Nanobody variants against a Rhodococcus acyl carrier protein

The site on this target, an acyl carrier protein from Rhodococcus, is a largely helical surface where nonpolar side chains lie among polar and acidic ones. A binder has to cover the nonpolar groups without stripping water from their neighbours and leaving them unpaired. All structures and outcomes here are computed rather than measured, with each effect judged from a predicted interface.

Target sequence: MQTLNAQDVVRVRTVLEKFGKLPVPVESIDEAADLYDSGLTSHASVNVMIALEDEFDVEFPDTMLQKSTFGSINAIAAAIAQLTD

Starting nanobody sequence: QLQLVESGGGLVQAGGSMRLSCAASGTLNVYWYGWHRQAPGKQRELVAKIADDLIRYDDSVKGRFTISRDNTKNTVYLQMNSLKVEDTAVYYCAAINDESWGRDYWGQGTQVTVSS

Structure prediction before any mutation:
Amino acid sequence: MQTLNAQDVVRVRTVLEKFGKLPVPVESIDEAADLYDSGLTSHASVNVMIALEDEFDVEFPDTMLQKSTFGSINAIAAAIAQLTD
Amino acid sequence: QLQLVESGGGLVQAGGSMRLSCAASGTLNVYWYGWHRQAPGKQRELVAKIADDLIRYDDSVKGRFTISRDNTKNTVYLQMNSLKVEDTAVYYCAAINDESWGRDYWGQGTQVTVSS
Repeated sequence: MQTLNAQDVVRVRTVLEKFGKLPVPVESIDEAADLYDSGLTSHASVNVMIALEDEFDVEFPDTMLQKSTFGSINAIAAAIAQLTD
Repeated sequence: QLQLVESGGGLVQAGGSMRLSCAASGTLNVYWYGWHRQAPGKQRELVAKIADDLIRYDDSVKGRFTISRDNTKNTVYLQMNSLKVEDTAVYYCAAINDESWGRDYWGQGTQVTVSS
């Protein structure tokens, strides 16, 4: 399983804080926690997707354009690690 | 269901400008619009995308193309300046709404031909 380093996970958390419109601080959200249960809306998840593409200079392929790809900090990190490997 | 209709394509001289429009009709909030293009013999590629105020361009068009949207008309635009022969392609509009997460809606495309 591919993972991001700790600094890149911080970058993911920063994007979520800026664009996720979450009702709780992202630092309080466990990396395995379901982000939609934490308050991430479908609309915000699309904004997060584009912001992540800018942050990591990647483009998510059509096969990753689904809710589960952005379902947790761990899921996001895995997807980005796959695209940057 | 969401339907997309592109317009504004045609023939233009290199160095010229052209504006494409994509009108969305149907139900539901559109979260994301994109313009893609497919040149003869090539795969379809992303040109630009917009979600709210977040905008991303392919490097080949950055500085020349501008994507924008008018939510009151459910329309997205692509302003293309300083056109080059390699910009010749069929341009497709794509969109995602809250019921289509994981599946894009696409228009039928509009031809843009840039002559030297």

Numbering runs sequentially along each chain and follows no antibody scheme. Every edit is to the binder, and each candidate is built on and compared with the baseline, the best design so far.

I55T edits CDR2 of the starting design, which has no reliable pose from which to read contacts. With I55T introduced, predicted affinity rises, and this becomes the baseline. Binder T55 makes no lasting contact with the target, so contacts do not explain the gain.

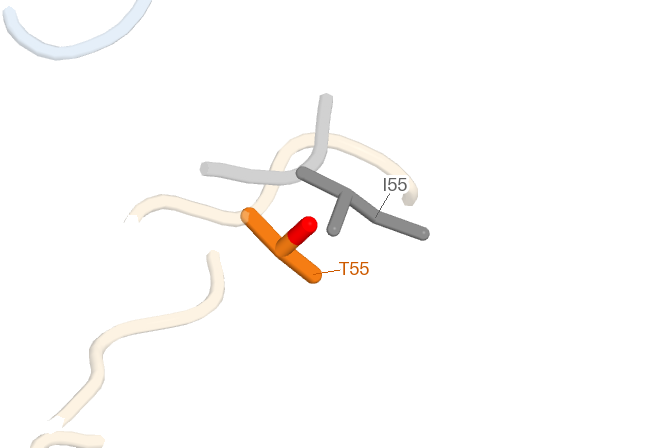
I55T, with the old side chain gray and the new one orange; target residues, blue in close-ups, are too distant to appear here. Dashes in these pictures mark polar contacts in a single prediction; the text counts only contacts that most of the models share.

N97T/W101M edits CDR3, where N97 has no steady partner and W101 lies against target V46, M49, L65, Q66, K67 and F70. Predicted affinity increases greatly over the baseline, and both edits carry forward. Binder T97 also lacks a partner, while M101 keeps target V46, Q66, K67 and F70. Binder R103 gains a salt bridge to target D62 and contact with L65, and binder D58 no longer sits near the like-charged target E59. Binder W32 and I96 lose target M49 and V46, respectively. A slimmer, flexible methionine may let the loop settle better, though neither edit is isolated.

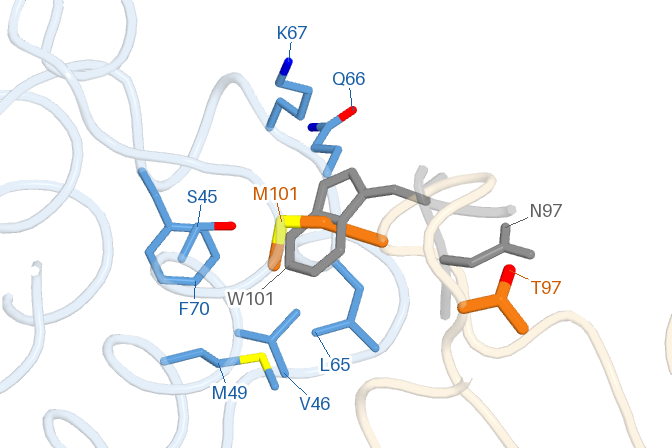
N97T/W101M with target S45, V46, M49, L65, Q66, K67 and F70.

M101G removes the side chain touching target V46, Q66, K67 and F70. The edit is predicted to destabilize the complex severely, and the baseline stays. No dependable pose emerges. Glycine probably leaves this patch uncovered and loosens CDR3.

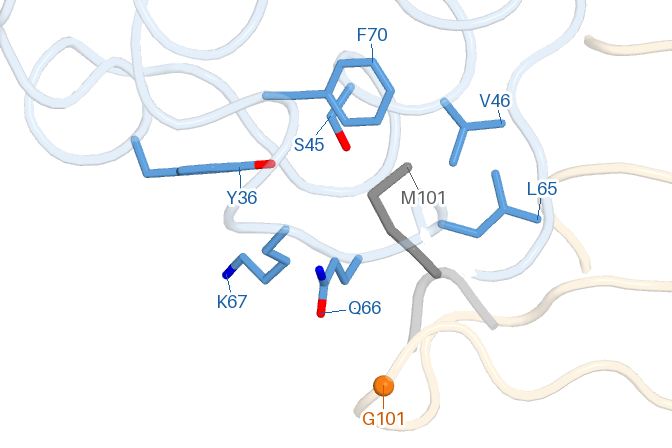
M101G laid onto the earlier design's pose, with target Y36, S45, V46, L65, Q66, K67 and F70.

K49Y replaces the CDR2 lysine that forms a salt bridge with target E53. In the modelled complex, this candidate binds far less favorably than the baseline and is dropped. Binder Y49 hydrogen-bonds to target E53 and touches I50, while binder M101 reaches target S45 and binder R103 bonds to the backbone of target F60. These additions apparently cannot replace the charge pair.

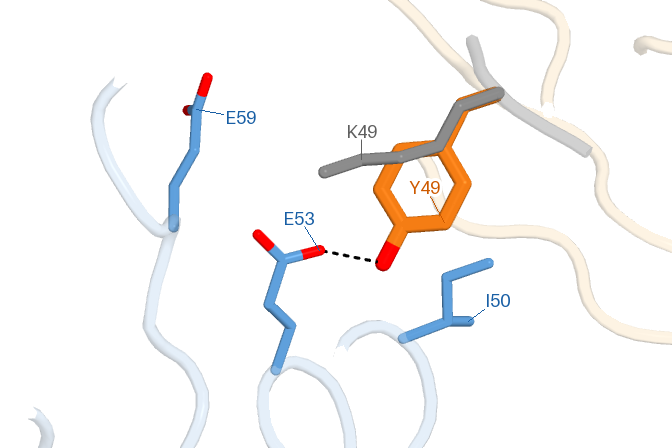
K49Y with target I50, E53 and E59.

W32L changes a CDR1 tryptophan resting on target V46 and I50. With W32L introduced, computed affinity rises, and the edit joins the baseline. Binder L32 touches only target V46. Leucine may fit more easily against the helix, but the contacts alone do not account for the improvement.

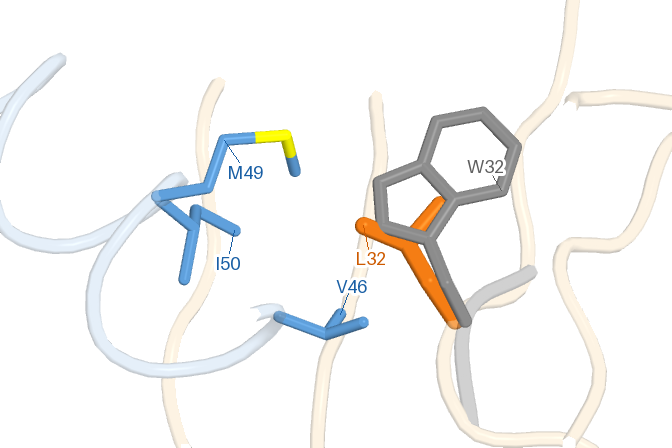
W32L with target V46, M49 and I50.

Y31A/L32Q/R56L spans CDR1 and CDR2. Binder Y31 covers target S42, H43 and V46, the last shared with binder L32. Binder R56 lies along target I50, E53 and D54, hydrogen-bonds to the backbone of E53 and V58, and forms salt bridges with D54 and D57. Predicted affinity decreases sharply, so the baseline stands. Binder A31 and Q32 touch only target V46, binder L56 keeps target I50 and D54, and binder D52 and D98 add contacts with target H43. Lost aromatic cover, a polar group beside valine and lost charge pairs could each contribute.

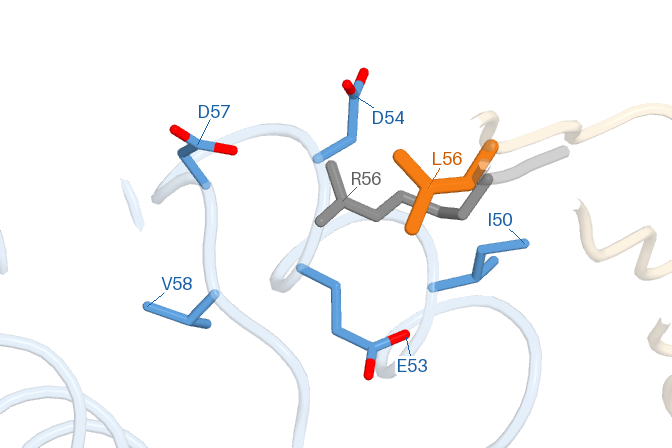
R56L with target I50, E53, D54, D57 and V58.

A51T enlarges a CDR2 alanine that sits against target I50. The edit strongly destabilizes the modelled complex and is not kept. Binder T51 trades that contact for a hydrogen bond to target N47. Binder D53 also engages that asparagine, binder D52 loses its hydrogen bond to it, and binder L32 reaches target I50. The branched side chain seems to disturb the polar pairing around target N47.

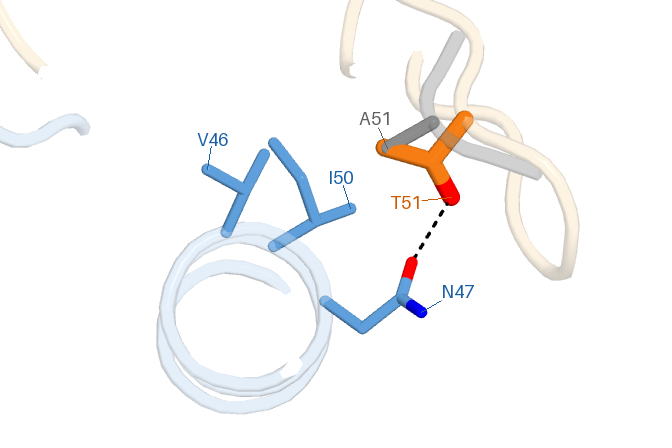
A51T with target V46, N47 and I50.

Y31A/D52S removes the ring over target S42, H43 and V46 and shortens the CDR2 aspartate that hydrogen-bonds to target H43 and N47. This candidate is predicted to bind far less favorably, leaving the baseline in place. Binder A31 retains only target V46, and binder S52 bonds only to target N47. Binder A51 and R56 leave target I50. In CDR3, G102 gains a backbone bond with target L65, but target D62 loses its salt bridge and has the acidic binder D104 nearby. Releasing target H43 may be part of the cost.

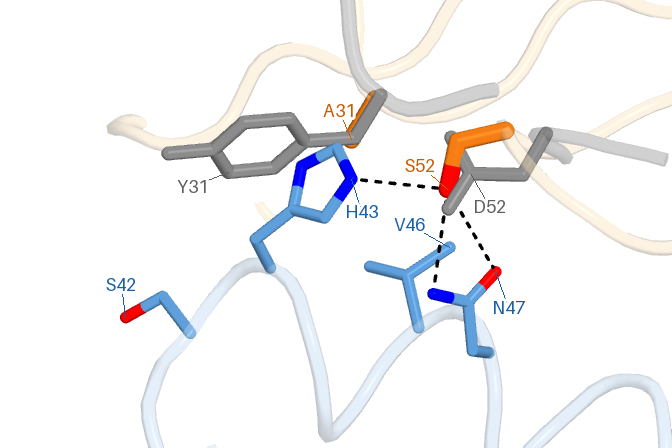
Y31A/D52S with target S42, H43, V46 and N47.

D52N/R56Y neutralizes both the aspartate bonded to target H43 and N47 and the arginine paired with target D54 and D57. With these edits introduced, predicted affinity falls steeply, and neither is kept. The binder cannot be placed with confidence, so the cause stays unresolved.

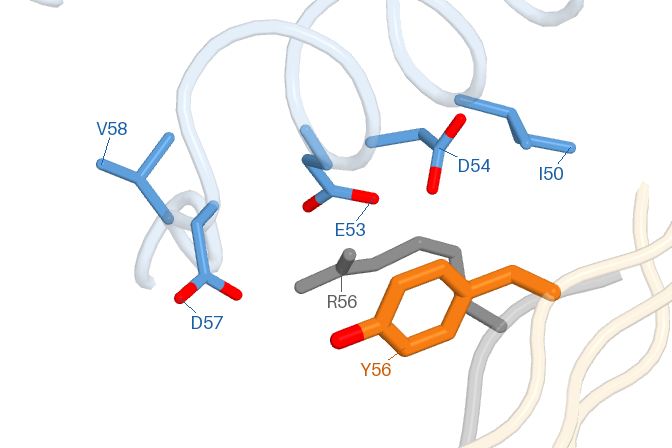
R56Y with target I50, E53, D54, D57 and V58.

Y31M/D52L/L54H changes the residues covering target S42, H43, V46 and N47, plus the CDR2 leucine against target F19, N47 and I50. Expected affinity decreases greatly, and the baseline holds. Binder M31 keeps the tyrosine's partners, binder L52 touches target H43 and N47, and binder H54 meets target F19, I50 and A51. Both new CDR2 residues bond to target N47 through their backbones. Binder D53 gains a salt bridge to target K21, while binder R103 loses its own to target D62. With so much packing retained, the missing aspartate hydrogen bonds are one plausible cause.

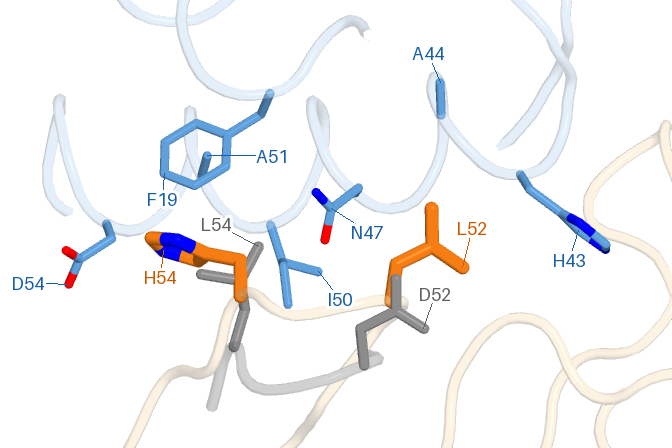
D52L/L54H with target F19, H43, N47, I50 and A51.

Y31I/L54R replaces the tyrosine on target S42, H43 and V46 and the leucine on target F19, N47 and I50. The pair is predicted to destabilize the complex greatly and is set aside. Binder I31 keeps the same partners, and binder R54 lies on target F19, I50 and A51 while pairing with D54. However, binder L32 and A51 lose their packing, and binder R56 loses its salt bridge to target D57. A long, charged residue on a nonpolar patch may displace its neighbours.

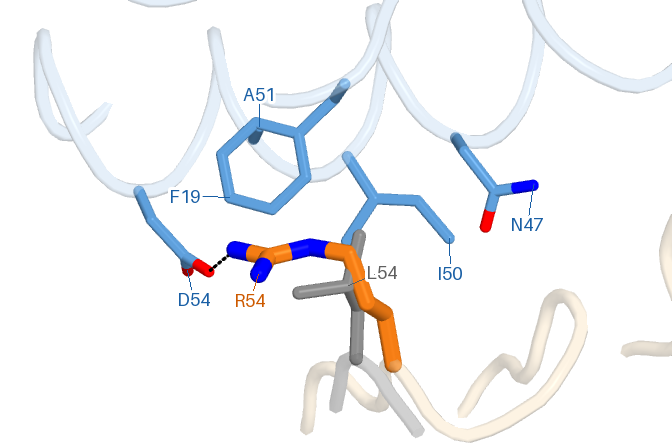
L54R with target F19, N47, I50, A51 and D54.

L54T changes only the leucine touching target F19, N47 and I50. In the modelled complex, this candidate binds less favorably than the baseline, so leucine stays. Binder T54 reaches only target I50, which suggests it is too short to cover the patch out to F19.

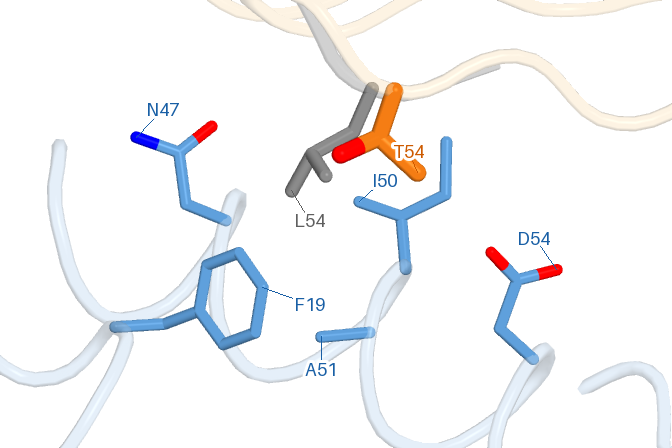
L54T with target F19, N47, I50, A51 and D54.

D52A/R56N removes the carboxylate facing target H43 and N47 and the positive charge facing target D54 and D57. With both edits introduced, computed affinity falls far below that of the baseline, which is retained. There is no trustworthy pose to show which loss matters more.

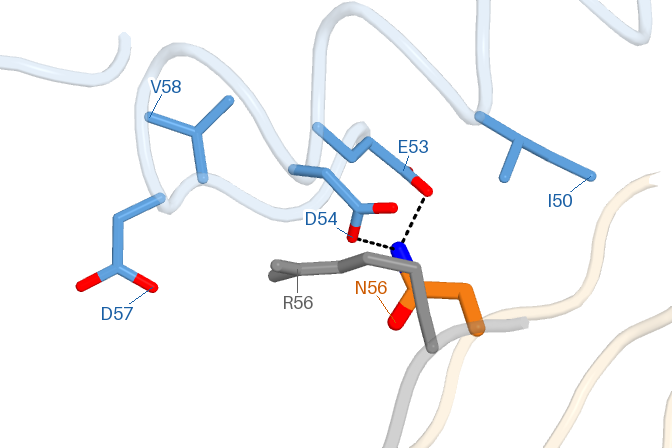
R56N with target I50, E53, D54, D57 and V58.

K49I/D52Y replaces the lysine paired with target E53 and the aspartate bonded to target H43 and N47. Predicted affinity decreases sharply, and the candidate is dropped. Its pose is too uncertain to read, though the result fits a need for charge at binder position 49, as K49Y suggests.

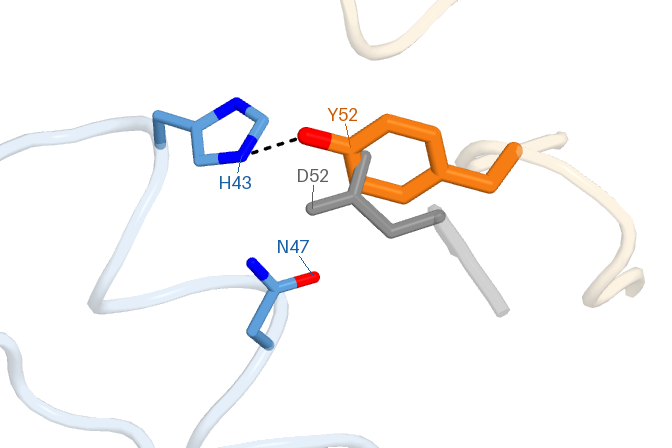
D52Y with target H43 and N47.

R56E reverses the charge of the residue lying along target I50 and E53 and paired with D54 and D57. The edit heavily destabilizes the modelled complex and is not kept. Binder E56 sits against the like-charged target E53, while binder M101 adds target M49 and L65. Repulsion from the acidic cluster is the likely penalty.

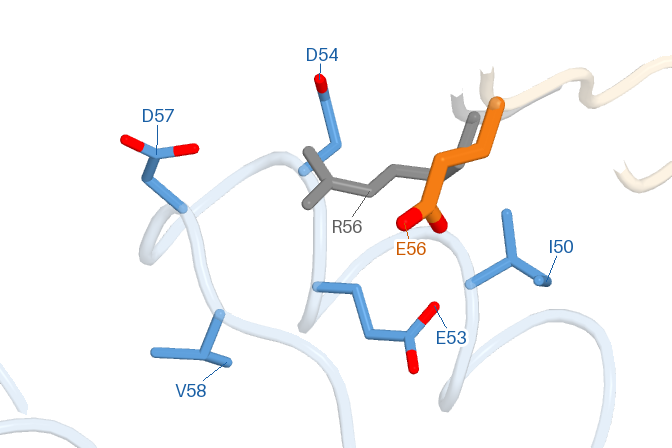
R56E with target I50, E53, D54, D57 and V58.

A51V/L54R/R56S alters CDR2 residues that all touch target I50, with the leucine also on target F19 and the arginine on the acidic cluster. This candidate is expected to bind far less favorably, and the baseline stands. No reliable pose results. Crowding at binder position 51 and charge at 54 are possible causes that cannot be separated.

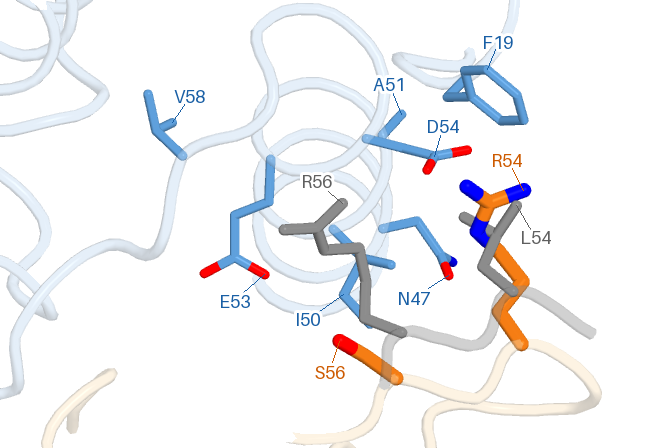
L54R/R56S with target F19, N47, I50, A51, E53, D54 and V58.

N29T/I50V/R56I changes binder N29 in CDR1 and binder I50 in CDR2, neither in steady contact, along with the arginine paired with target D54 and D57. With these edits introduced, predicted affinity rises, and all carry forward. Binder T29 has no steady partner, binder V50 only grazes target I50, and binder I56 rests on target I50, E53 and D54 without salt bridges. Binder Y31 gains a hydrogen bond to target S42, binder L32 and D52 add packing on target I50 and H43, respectively, and binder L54 leaves target N47. The arginine is thus dispensable in this setting, perhaps because the loops seat better, but no single edit can take the credit.

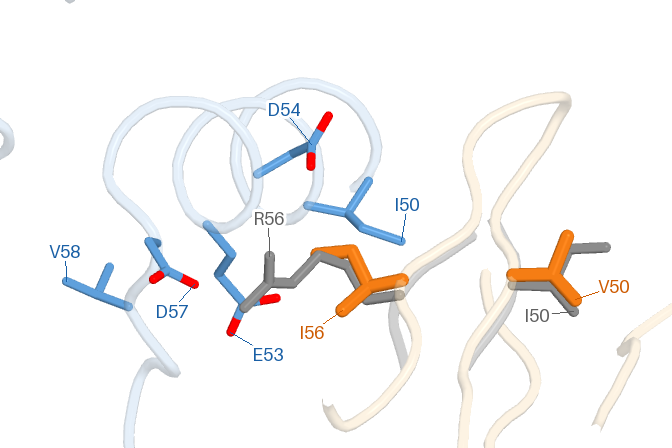
I50V/R56I with target I50, E53, D54, D57 and V58.

This candidate is the best overall. It carries N29T/W32L/I50V/I55T/R56I/N97T/W101M, has a confidently modelled interface, and is predicted to bind far better than the start.

Final nanobody sequence: QLQLVESGGGLVQAGGSMRLSCAASGTLTVYLYGWHRQAPGKQRELVAKVADDLTIYDDSVKGRFTISRDNTKNTVYLQMNSLKVEDTAVYYCAAITDESMGRDYWGQGTQVTVSS

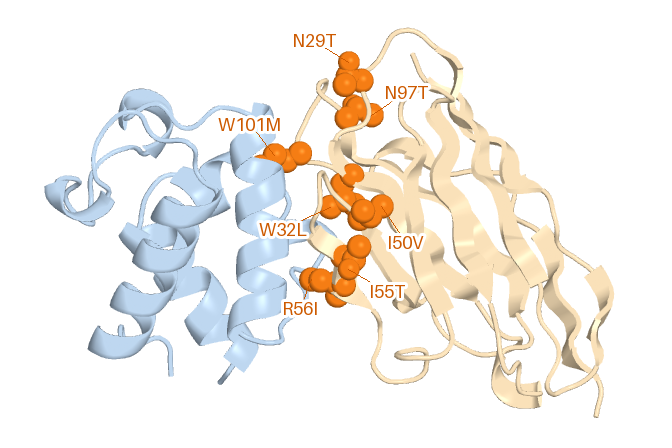
The whole final complex, with the target pale blue, the binder pale orange and side chains that differ from the start as orange spheres.

Against this target, the predictions favor moderately sized nonpolar side chains over the exposed hydrophobic surface. Binder L32 covers target V46 and I50, binder L54 covers target F19, I50 and A51, and binder M101 extends from target S45 and V46 to Q66, K67 and F70. A small alanine suits binder position 51. Isoleucine serves at binder position 56, at least alongside T29 and V50.

Around that core, the predictions favor matched polar partners: binder K49 with target E53, binder R103 with target D62, binder Y31 with target S42 and H43, and binder D52 with target H43 and N47. The case for Y31 and D52 is less direct, since they are edited only in combinations. The changes to avoid in the binder are an acid at 56, loss of the positive charge at 49, a larger branched residue at 51, a short polar residue or probably a charged one at 54, and glycine at 101.